The target is a protein from Gemmatimonadota that contains a cold-shock domain, a small fold known for binding single-stranded nucleic acids.

Target sequence: MSQSKRPDDLAREAAGEPPQPIGTVATRIGTVKYWREEKGYGAIASDATAPWDIWCHFMHIAEMPGFRSLEPGQRVDVEYIRMDQESFRFIATRVRRLDAA

The starting design is a 92-residue minibinder: SKKEEKFFFSLNFSGEESEYFFKVANELFEEVKKEGIKFKNYKELFDFLDELFEKFLEKLKKEHGIEIEDKKKRLQAKRAFQEFFFELLQKN

Predicted starting complex, target first:
């Protein structure tokens, strides 16, 4: 049995908006798209939020001893909320690396 | 305090240097708090903290003659400063 999208989610997608209401929490698998080391933040891509990336700051990286940083291509488990920020529509609240570095 | 001193401990700074770090960081926090600065989003806040770290370095040099010349050590210090500052904002 397939899961259908809710009507309001479909309307948002047709209008070019993300499928989640603002403030909604979700958890998904993502891949680090880029990381700005000097700034300590970057973007995570996920099929669940495409085409909108998830913004992530170093303080939201969990289960990483020492200096917290990500690398492009790294797979992550990401918890995020629907929140607008410039071109971003999702902000990470917790990111855990899935691969050994 | 001992907690504040330990916050910068992993940066290979002396206890006295760490004391100055906390003093200057708290001075900057009081300035930010006094100005009532508000941030539209997380990126704006963290970009501000990045810029504030430059003021932190300037005050350390000017007031205490302390410079962090190593690029890697400076980045580590910035992360510690940003974490410290963010924690202060959350508790106040």
């Amino acid at each position: 049995m397939s899961q259908s999208k809710r009507p309001d989610d479909l309307a948002r997608e047709a209008a070019g908006e993300p499928p989640q209401p603002i403030g909604t929490v979700a958890t998904r698998i993502g891949t680090v798209k880029y990381w700005r080391e000097e700034k300590g933040y970057g973007a995570i891509a996920s099929d669940a939020t495409a085409p909108w990336d998830i913004w992530c700051h170093f303080m939201h990286i969990a289960e990483m001893p020492g200096f917290r940083s990500l690398e492009p291509g790294q797979r992550v488990d990401v918890e995020y909320i629907r929140m607008d920020q410039e071109s971003f529509r999702f902000i990470a609240t917790r990111v855990r690396r899935l691969d050994a570095a | 305090s001992k907690k504040e001193e330990k916050f910068f401990f992993s940066l290979n700074f002396s206890g006295e240097e760490s004391e100055y770090f906390f003093k200057v960081a708290n001075e900057l926090f009081e300035e930010v708090k006094k100005e009532g600065i508000k941030f539209k989003n997380y990126k704006e806040l963290f970009d501000f903290l990045d810029e504030l770290f430059e003021k932190f370095l300037e005050k350390l040099k000017k007031e205490h003659g302390i410079e962090i010349e190593d690029k890697k050590k400076r980045l580590q210090a910035k992360r510690a400063f940003q974490e410290f500052f963010f924690e202060l904002l959350q508790k106040n």

The site on the target has an aromatic and nonpolar surface, including Tyr41, Trp55, His57, Phe58, Met59 and Phe67, alongside loops bearing the polar Glu37, Glu38, Lys39, Arg68, Gln85 and Glu86. The starting binder meets it mainly through helices 3 and 4. All structures here are predictions, and every verdict on binding is computed from their interfaces, not measured. Each mutant is made from and compared with the incumbent, the best design so far.

What do K43R, F46H, K71I and Q82E do to the starting design?

The mutant is predicted to bind far more weakly. On binder helix 3, Phe46 rests against target Trp55 and His57, whereas histidine leaves Trp55 and hydrogen-bonds to His57 and the Lys39 backbone as the binder shifts. Binder Glu82 nearly loses target Phe58. Binder Arg43 keeps the lysine's contacts and position 71 has none, so lost aromatic packing is a plausible cause.

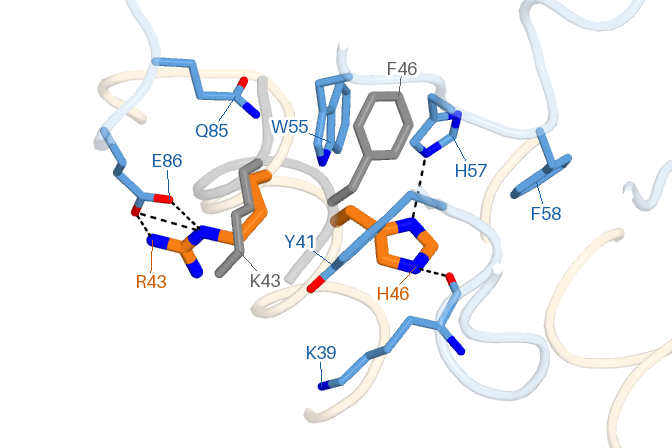
K43R and F46H, with old side chains gray, new ones orange, and target residues including Trp55, His57 and Glu86 blue. The close-ups each come from a single predicted structure, whose polar contacts are dashed; the text counts only contacts that most of the models share.

How does a mutant with N41Y, F46N, K78D and R79Y fare?

These substitutions are expected to reduce affinity sharply. Both new tyrosines add contacts, but the binder moves, and its position 46 again trades target Trp55 for a hydrogen bond to His57. On helix 4, Asp78 loses the lysine's bond to the backbone of target Glu38 and brings a negative charge toward that acidic loop.

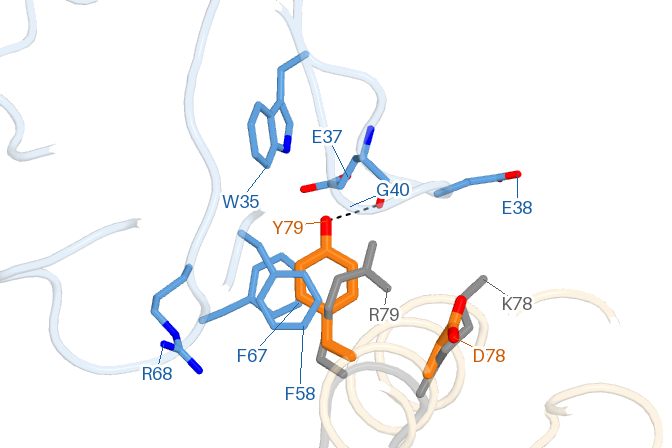
R79Y and K78D near target Glu37, Glu38, Phe58 and Phe67.

What if R79Y comes with L75R and K78R instead?

The combination is predicted to be severely damaging. Binder Leu75 normally lies against target Glu37 and Phe67, but the mutant cannot be placed reliably on the target, so there are no new contacts to explain the result.

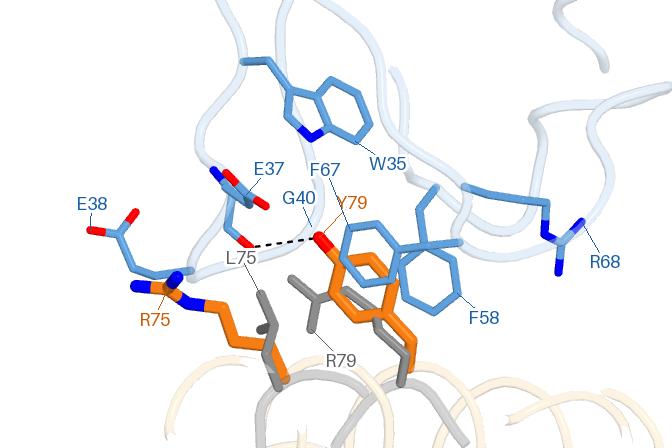
R79Y and L75R with target Glu37, Phe58 and Phe67.

What follows from K43Q, F46Y, Q76L and E83A?

Predicted binding weakens. The binder gives up two salt bridges, from Lys43 to target Glu86 and from Glu83 to target Arg68. Its new Tyr46 reaches target Met59 and His60, but in the altered orientation binder Tyr42 leaves target Trp55 and Gln85. The losses probably outweigh the gains.

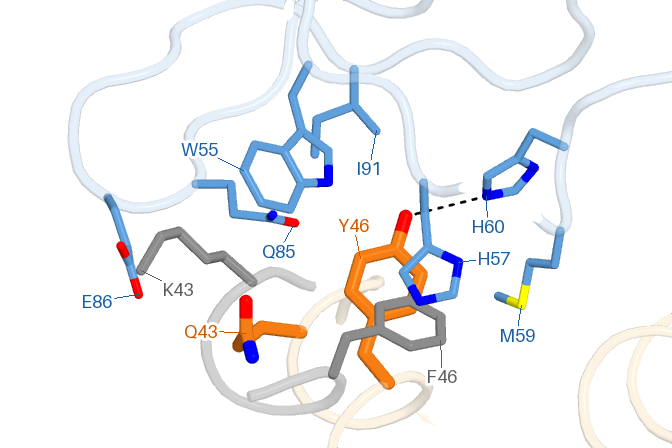
F46Y and K43Q near target His57, Met59, His60 and Glu86.

And if F46Y is joined by Y42E, D50N and R79Q?

This mutant is predicted to bind more tightly and becomes the incumbent, carrying all four substitutions forward. As the binder repositions, its Glu42 gives up target Met83 and Ile91, keeps Trp55 and Gln85, and hydrogen-bonds to His60. Binder Tyr46 lies against target His57 and Met59, while Asn50 exchanges a salt bridge with target Lys39 for packing and a backbone hydrogen bond. On helix 4, Gln79 retains target Phe58 and Phe67 and bonds to the backbone of Arg68 instead of Glu37. The polar groups appear better matched, though no single substitution can take the credit.

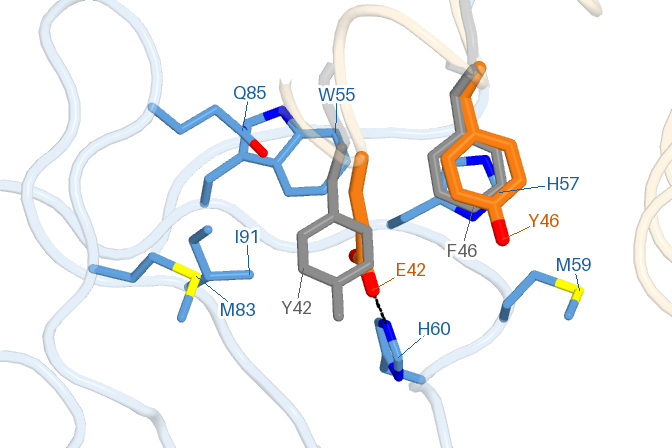
Y42E and F46Y near target Trp55, His57, Met59 and His60.

How does this incumbent respond to S10N, K43Y and D70E?

Its affinity is expected to fall. Binder positions 10 and 70 make no lasting contact. Binder Tyr43 preserves the lysine's packing on target Tyr41, Trp55, Gln85 and Glu86, but a neutral ring cannot form the salt bridge to Glu86, which may contribute here.

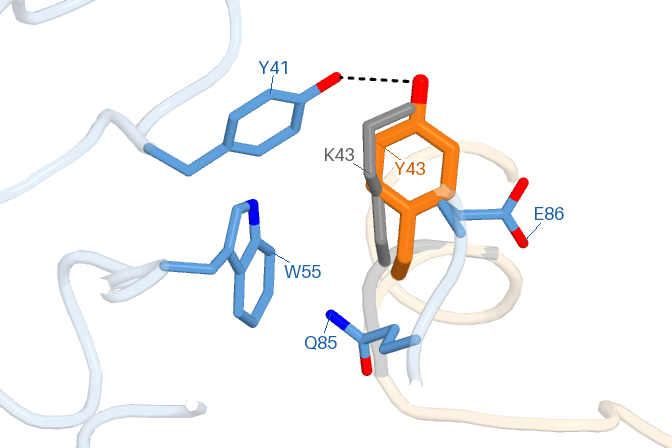
K43Y among target Tyr41, Trp55, Gln85 and Glu86.

What about K43E, L75A, Q79E and Q82R?

Much weaker binding is predicted, and no dependable bound arrangement emerges. Judging only from the old contacts, binder Glu43 could repel target Glu86, and the small Ala75 would cover less of target Phe67.

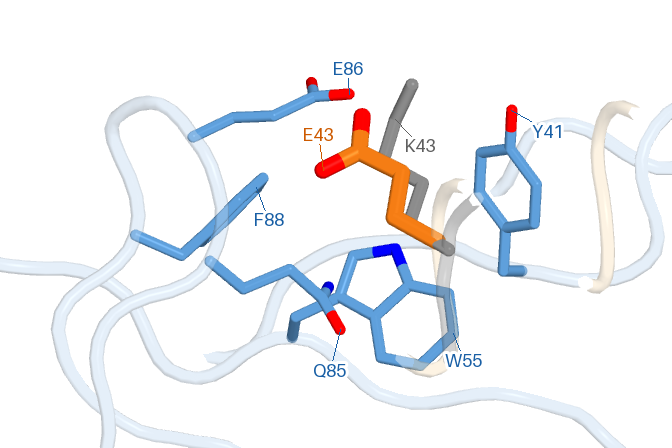
K43E, laid onto the incumbent's pose, near target Tyr41, Trp55 and Glu86.

Where do N41E, E42Q, D47M and Q76K lead?

They are expected to reduce affinity greatly. Binder Glu41 loses target Gln85, Gln42 only grazes the target, and Met47 cannot reproduce the aspartate's hydrogen bond to target Tyr41. Binder Asn50 also lets go of target Lys39, suggesting that the polar contacts along helix 3 support one another.

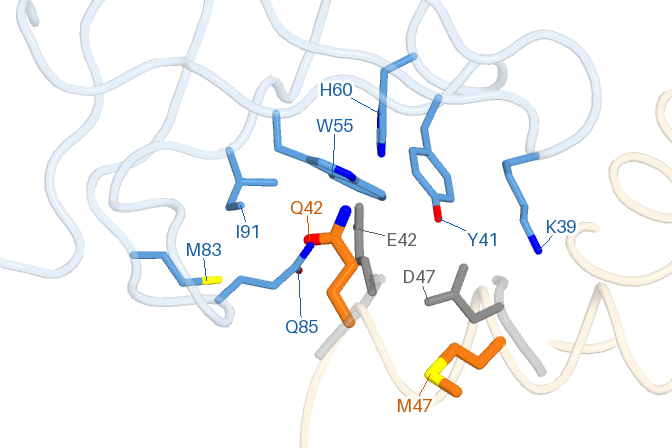
E42Q and D47M near target Tyr41, Trp55, His60 and Gln85.

What happens with K43R, K78R and E83D, which all preserve charge?

The set is predicted to be damaging. Binder Arg43 loses target Tyr41 and Glu86 and approaches the like-charged Arg36. The shorter binder Asp83 keeps its salt bridge to target Arg68 but no longer touches Phe58 or Met59. Binder Arg78 bonds as the lysine does. Length and shape seem to matter as well as charge.

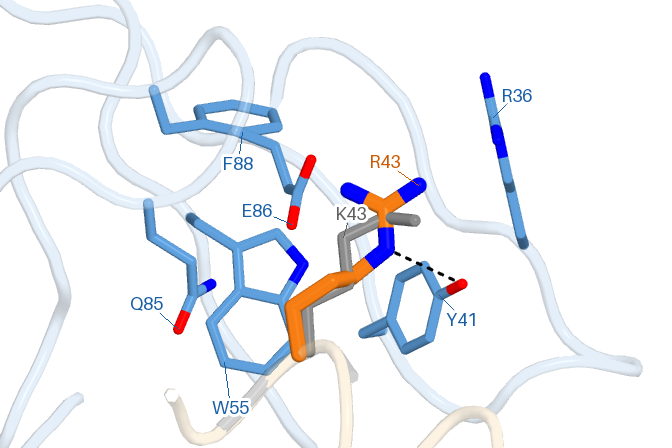
K43R near target Arg36, Tyr41, Trp55 and Glu86.

What is the effect of E42D, L75Y and K78V?

This mutant is predicted to bind more weakly. Binder Asp42, one carbon shorter than glutamate, loses the hydrogen bonds to target His60 and Gln85, and Val78 has no polar side chain to offer the backbone of target Glu38. Binder Tyr75 meets the same residues as leucine, apparently without compensating.

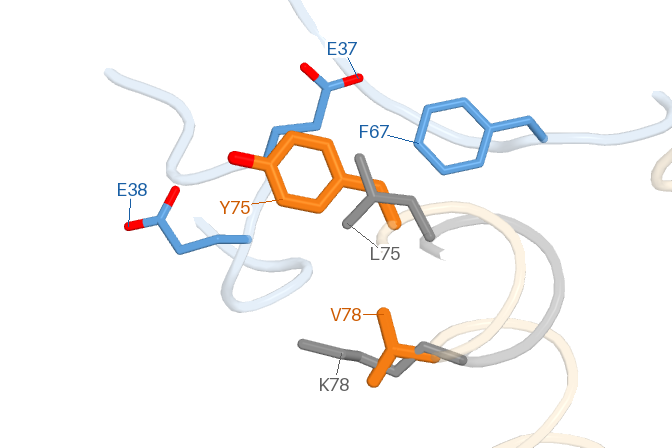
L75Y and K78V beside target Glu37, Glu38 and Phe67.

What do L11Y, F13L and E44R do at positions without steady target contact?

They are expected to enhance affinity, and all three enter the incumbent. Tyr11 brings binder helix 1 into the interface, lying against target Gly66 and Phe67 and hydrogen-bonding to Arg68. On helix 3, Arg44 takes over the salt bridge to target Glu86 from binder Lys43, and binder Asn41 gains a hydrogen bond to the same glutamate. Binder Leu13 stays off the target, so the other two substitutions are the likelier contributors.

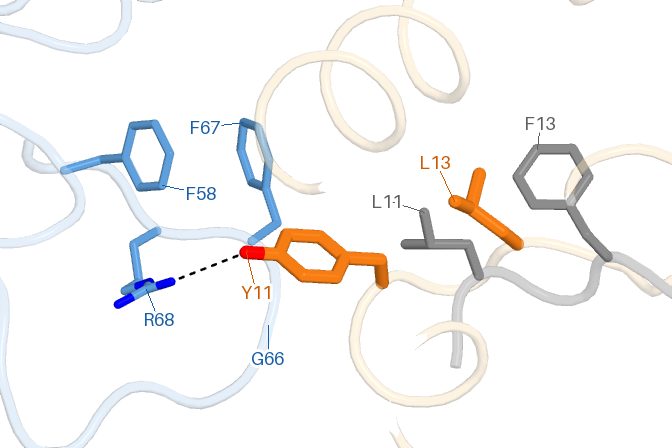
L11Y and F13L with target Gly66, Phe67 and Arg68.

How do S10N, Q82I and F86M turn out?

Together they are predicted to be advantageous, and this mutant becomes the incumbent. On binder helix 4, Ile82 drops a hydrogen bond to target His57 but stays against Phe58, and the flexible Met86 replaces a rigid ring against target Met59. Binder Asn10 hardly reaches the target. A better nonpolar fit is possible, but the contacts alone do not explain the gain.

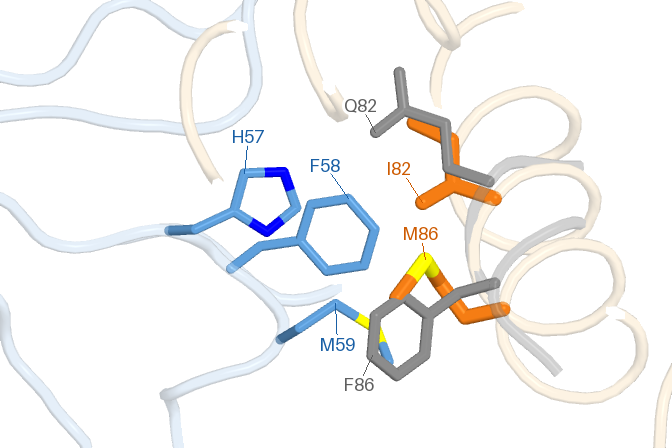
Q82I and F86M beside target His57, Phe58 and Met59.

What comes of K43P, K71Q and Q79H?

Computed affinity drops. Binder Pro43, which lacks a backbone amide hydrogen, loses the backbone bond to target Gln85 as well as contact with Tyr41. Binder His79 keeps target Phe58 and Phe67 but loses Arg68, and binder Tyr11 slips off target Gly66 and Phe67. The hold on two target loops thus appears to loosen.

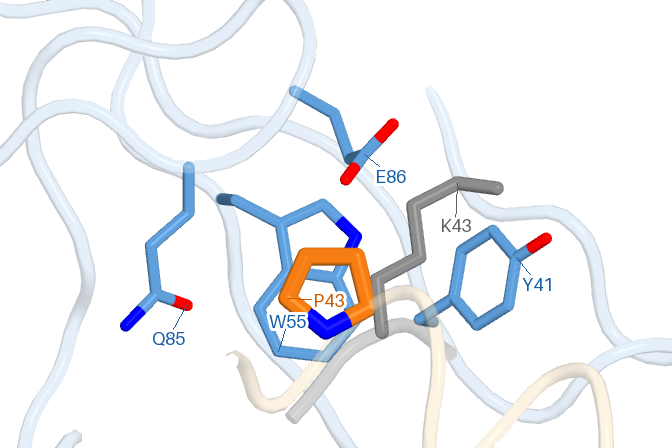
K43P among target Tyr41, Trp55, Gln85 and Glu86.

What if E42D and L75Y return, now with Y46H?

The mutant is predicted to bind much more weakly. Binder Asp42 again loses its bonds to target His60 and Gln85, and Tyr75 again finds no new partner. Binder His46 hydrogen-bonds to target His57 but leaves Trp55 and Met59, probably a poor exchange for the larger ring's coverage.

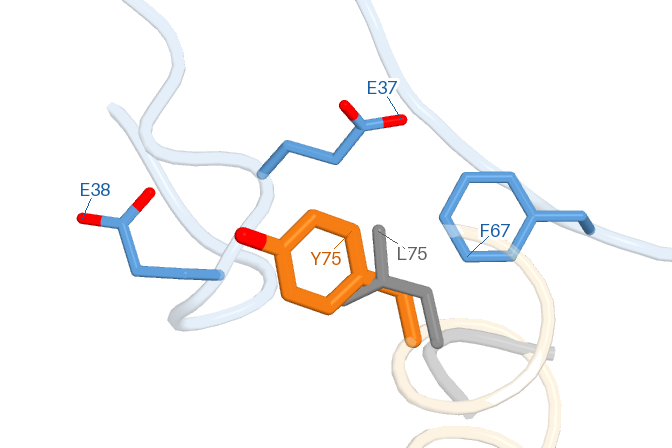
L75Y beside target Glu37, Glu38 and Phe67.

How does the incumbent take R44K, Y46F, F56T and H64K?

A large loss of affinity is expected. Binder Lys44 still pairs with target Glu86, while Phe46 leaves target Trp55 for Tyr41 and Phe58. Binder Tyr11 also loses its packing. Binder positions 56 and 64 have no stable target contact, but removing the bulky Phe56 might disturb the binder's own fold, so the missing hydroxyl at 46 cannot be singled out.

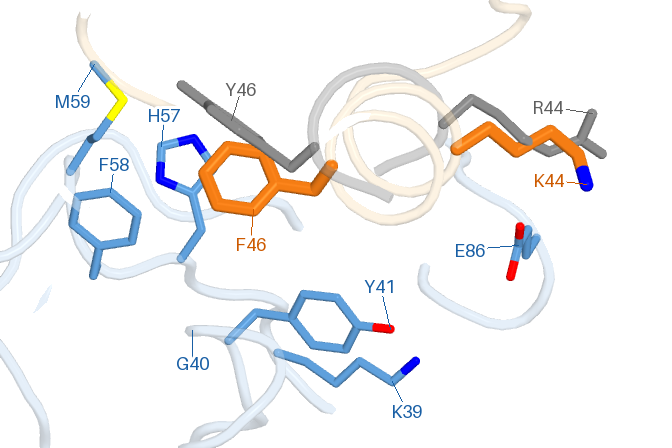
Y46F and R44K near target Tyr41, His57, Phe58 and Glu86.

What do the charge changes K43E, N50D and Q76K bring?

They are predicted to be damaging. Binder Glu43 keeps the backbone bond to target Gln85 but leaves Tyr41 and sits against the like-charged Glu86. Binder Asp50 regains a salt bridge to target Lys39 at the cost of the backbone bond and packing, while Lys76 still touches target Phe67. Either new acid could be responsible.

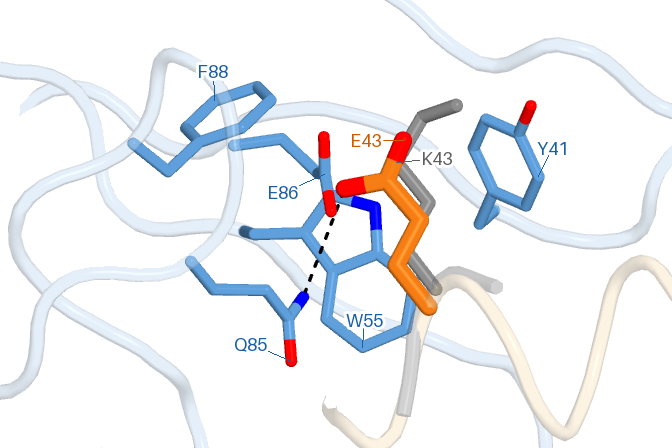
K43E near target Tyr41, Trp55, Gln85 and Glu86.

What results from E42F, Y46K and M86Y?

Modelled binding is weaker. Binder Phe42 retains target Trp55 and Gln85 but cannot hydrogen-bond to His60, and binder Lys46 touches only target His57, losing Trp55 and Met59. Since binder Tyr86 stays against target Met59, the helix 3 substitutions are the likelier cause.

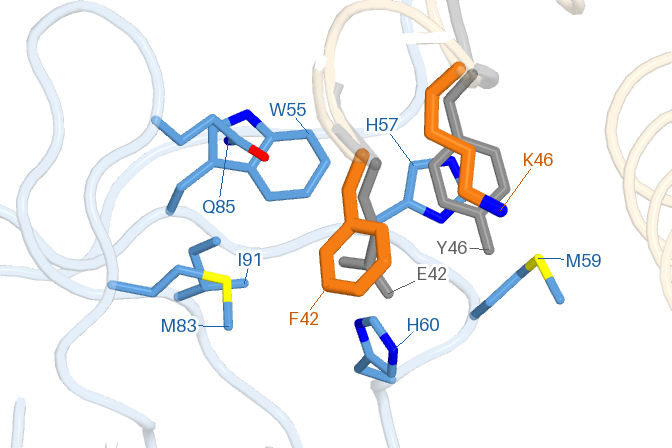
E42F and Y46K near target Trp55, His57, Met59 and His60.

The best design overall is the incumbent formed by adding S10N, Q82I and F86M. It also carries L11Y, F13L, Y42E, E44R, F46Y, D50N and R79Q, and it is predicted to bind far more tightly than the start, with a confidently modelled interface.

Final sequence: SKKEEKFFFNYNLSGEESEYFFKVANELFEEVKKEGIKFKNEKRLYDFLNELFEKFLEKLKKEHGIEIEDKKKRLQAKQAFIEFFMELLQKN

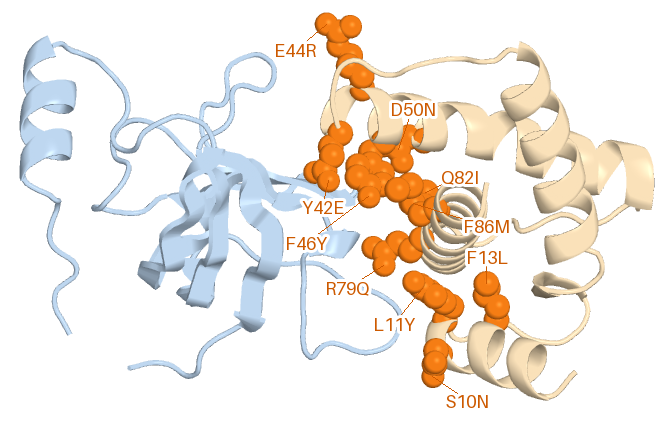
The final complex, with the target pale blue, the binder pale orange and side chains that differ from the start as orange spheres.

What, then, does this target want from a binder?

Because the substitutions come in groups, each preference is an inference. On binder helix 3, the predictions favor a tyrosine at 46 spanning target Trp55, His57 and Met59, and a glutamate at 42 long enough to reach target His60. They favor lysine at 43 along target Tyr41, Trp55 and Gln85, and arginine at 44 opposite target Glu86. Binder Asn41, Asp47 and Asn50 supply hydrogen bonds to target Glu86, Tyr41 and the Lys39 backbone, respectively.

On binder helix 4, the favored pattern sets nonpolar Leu75, Ile82 and Met86 against target Phe67, Phe58 and Met59. Binder Lys78 and Gln79 bond to the target's backbone, and Glu83 pairs with target Arg68. A tyrosine at binder position 11 extends the interface over that same loop.

The predictions disfavor mutants that replace binder Lys43, even with arginine, shorten the glutamates at 42 or 83, put histidine, asparagine or lysine at 46, or bring acidic side chains toward the target's acidic loops.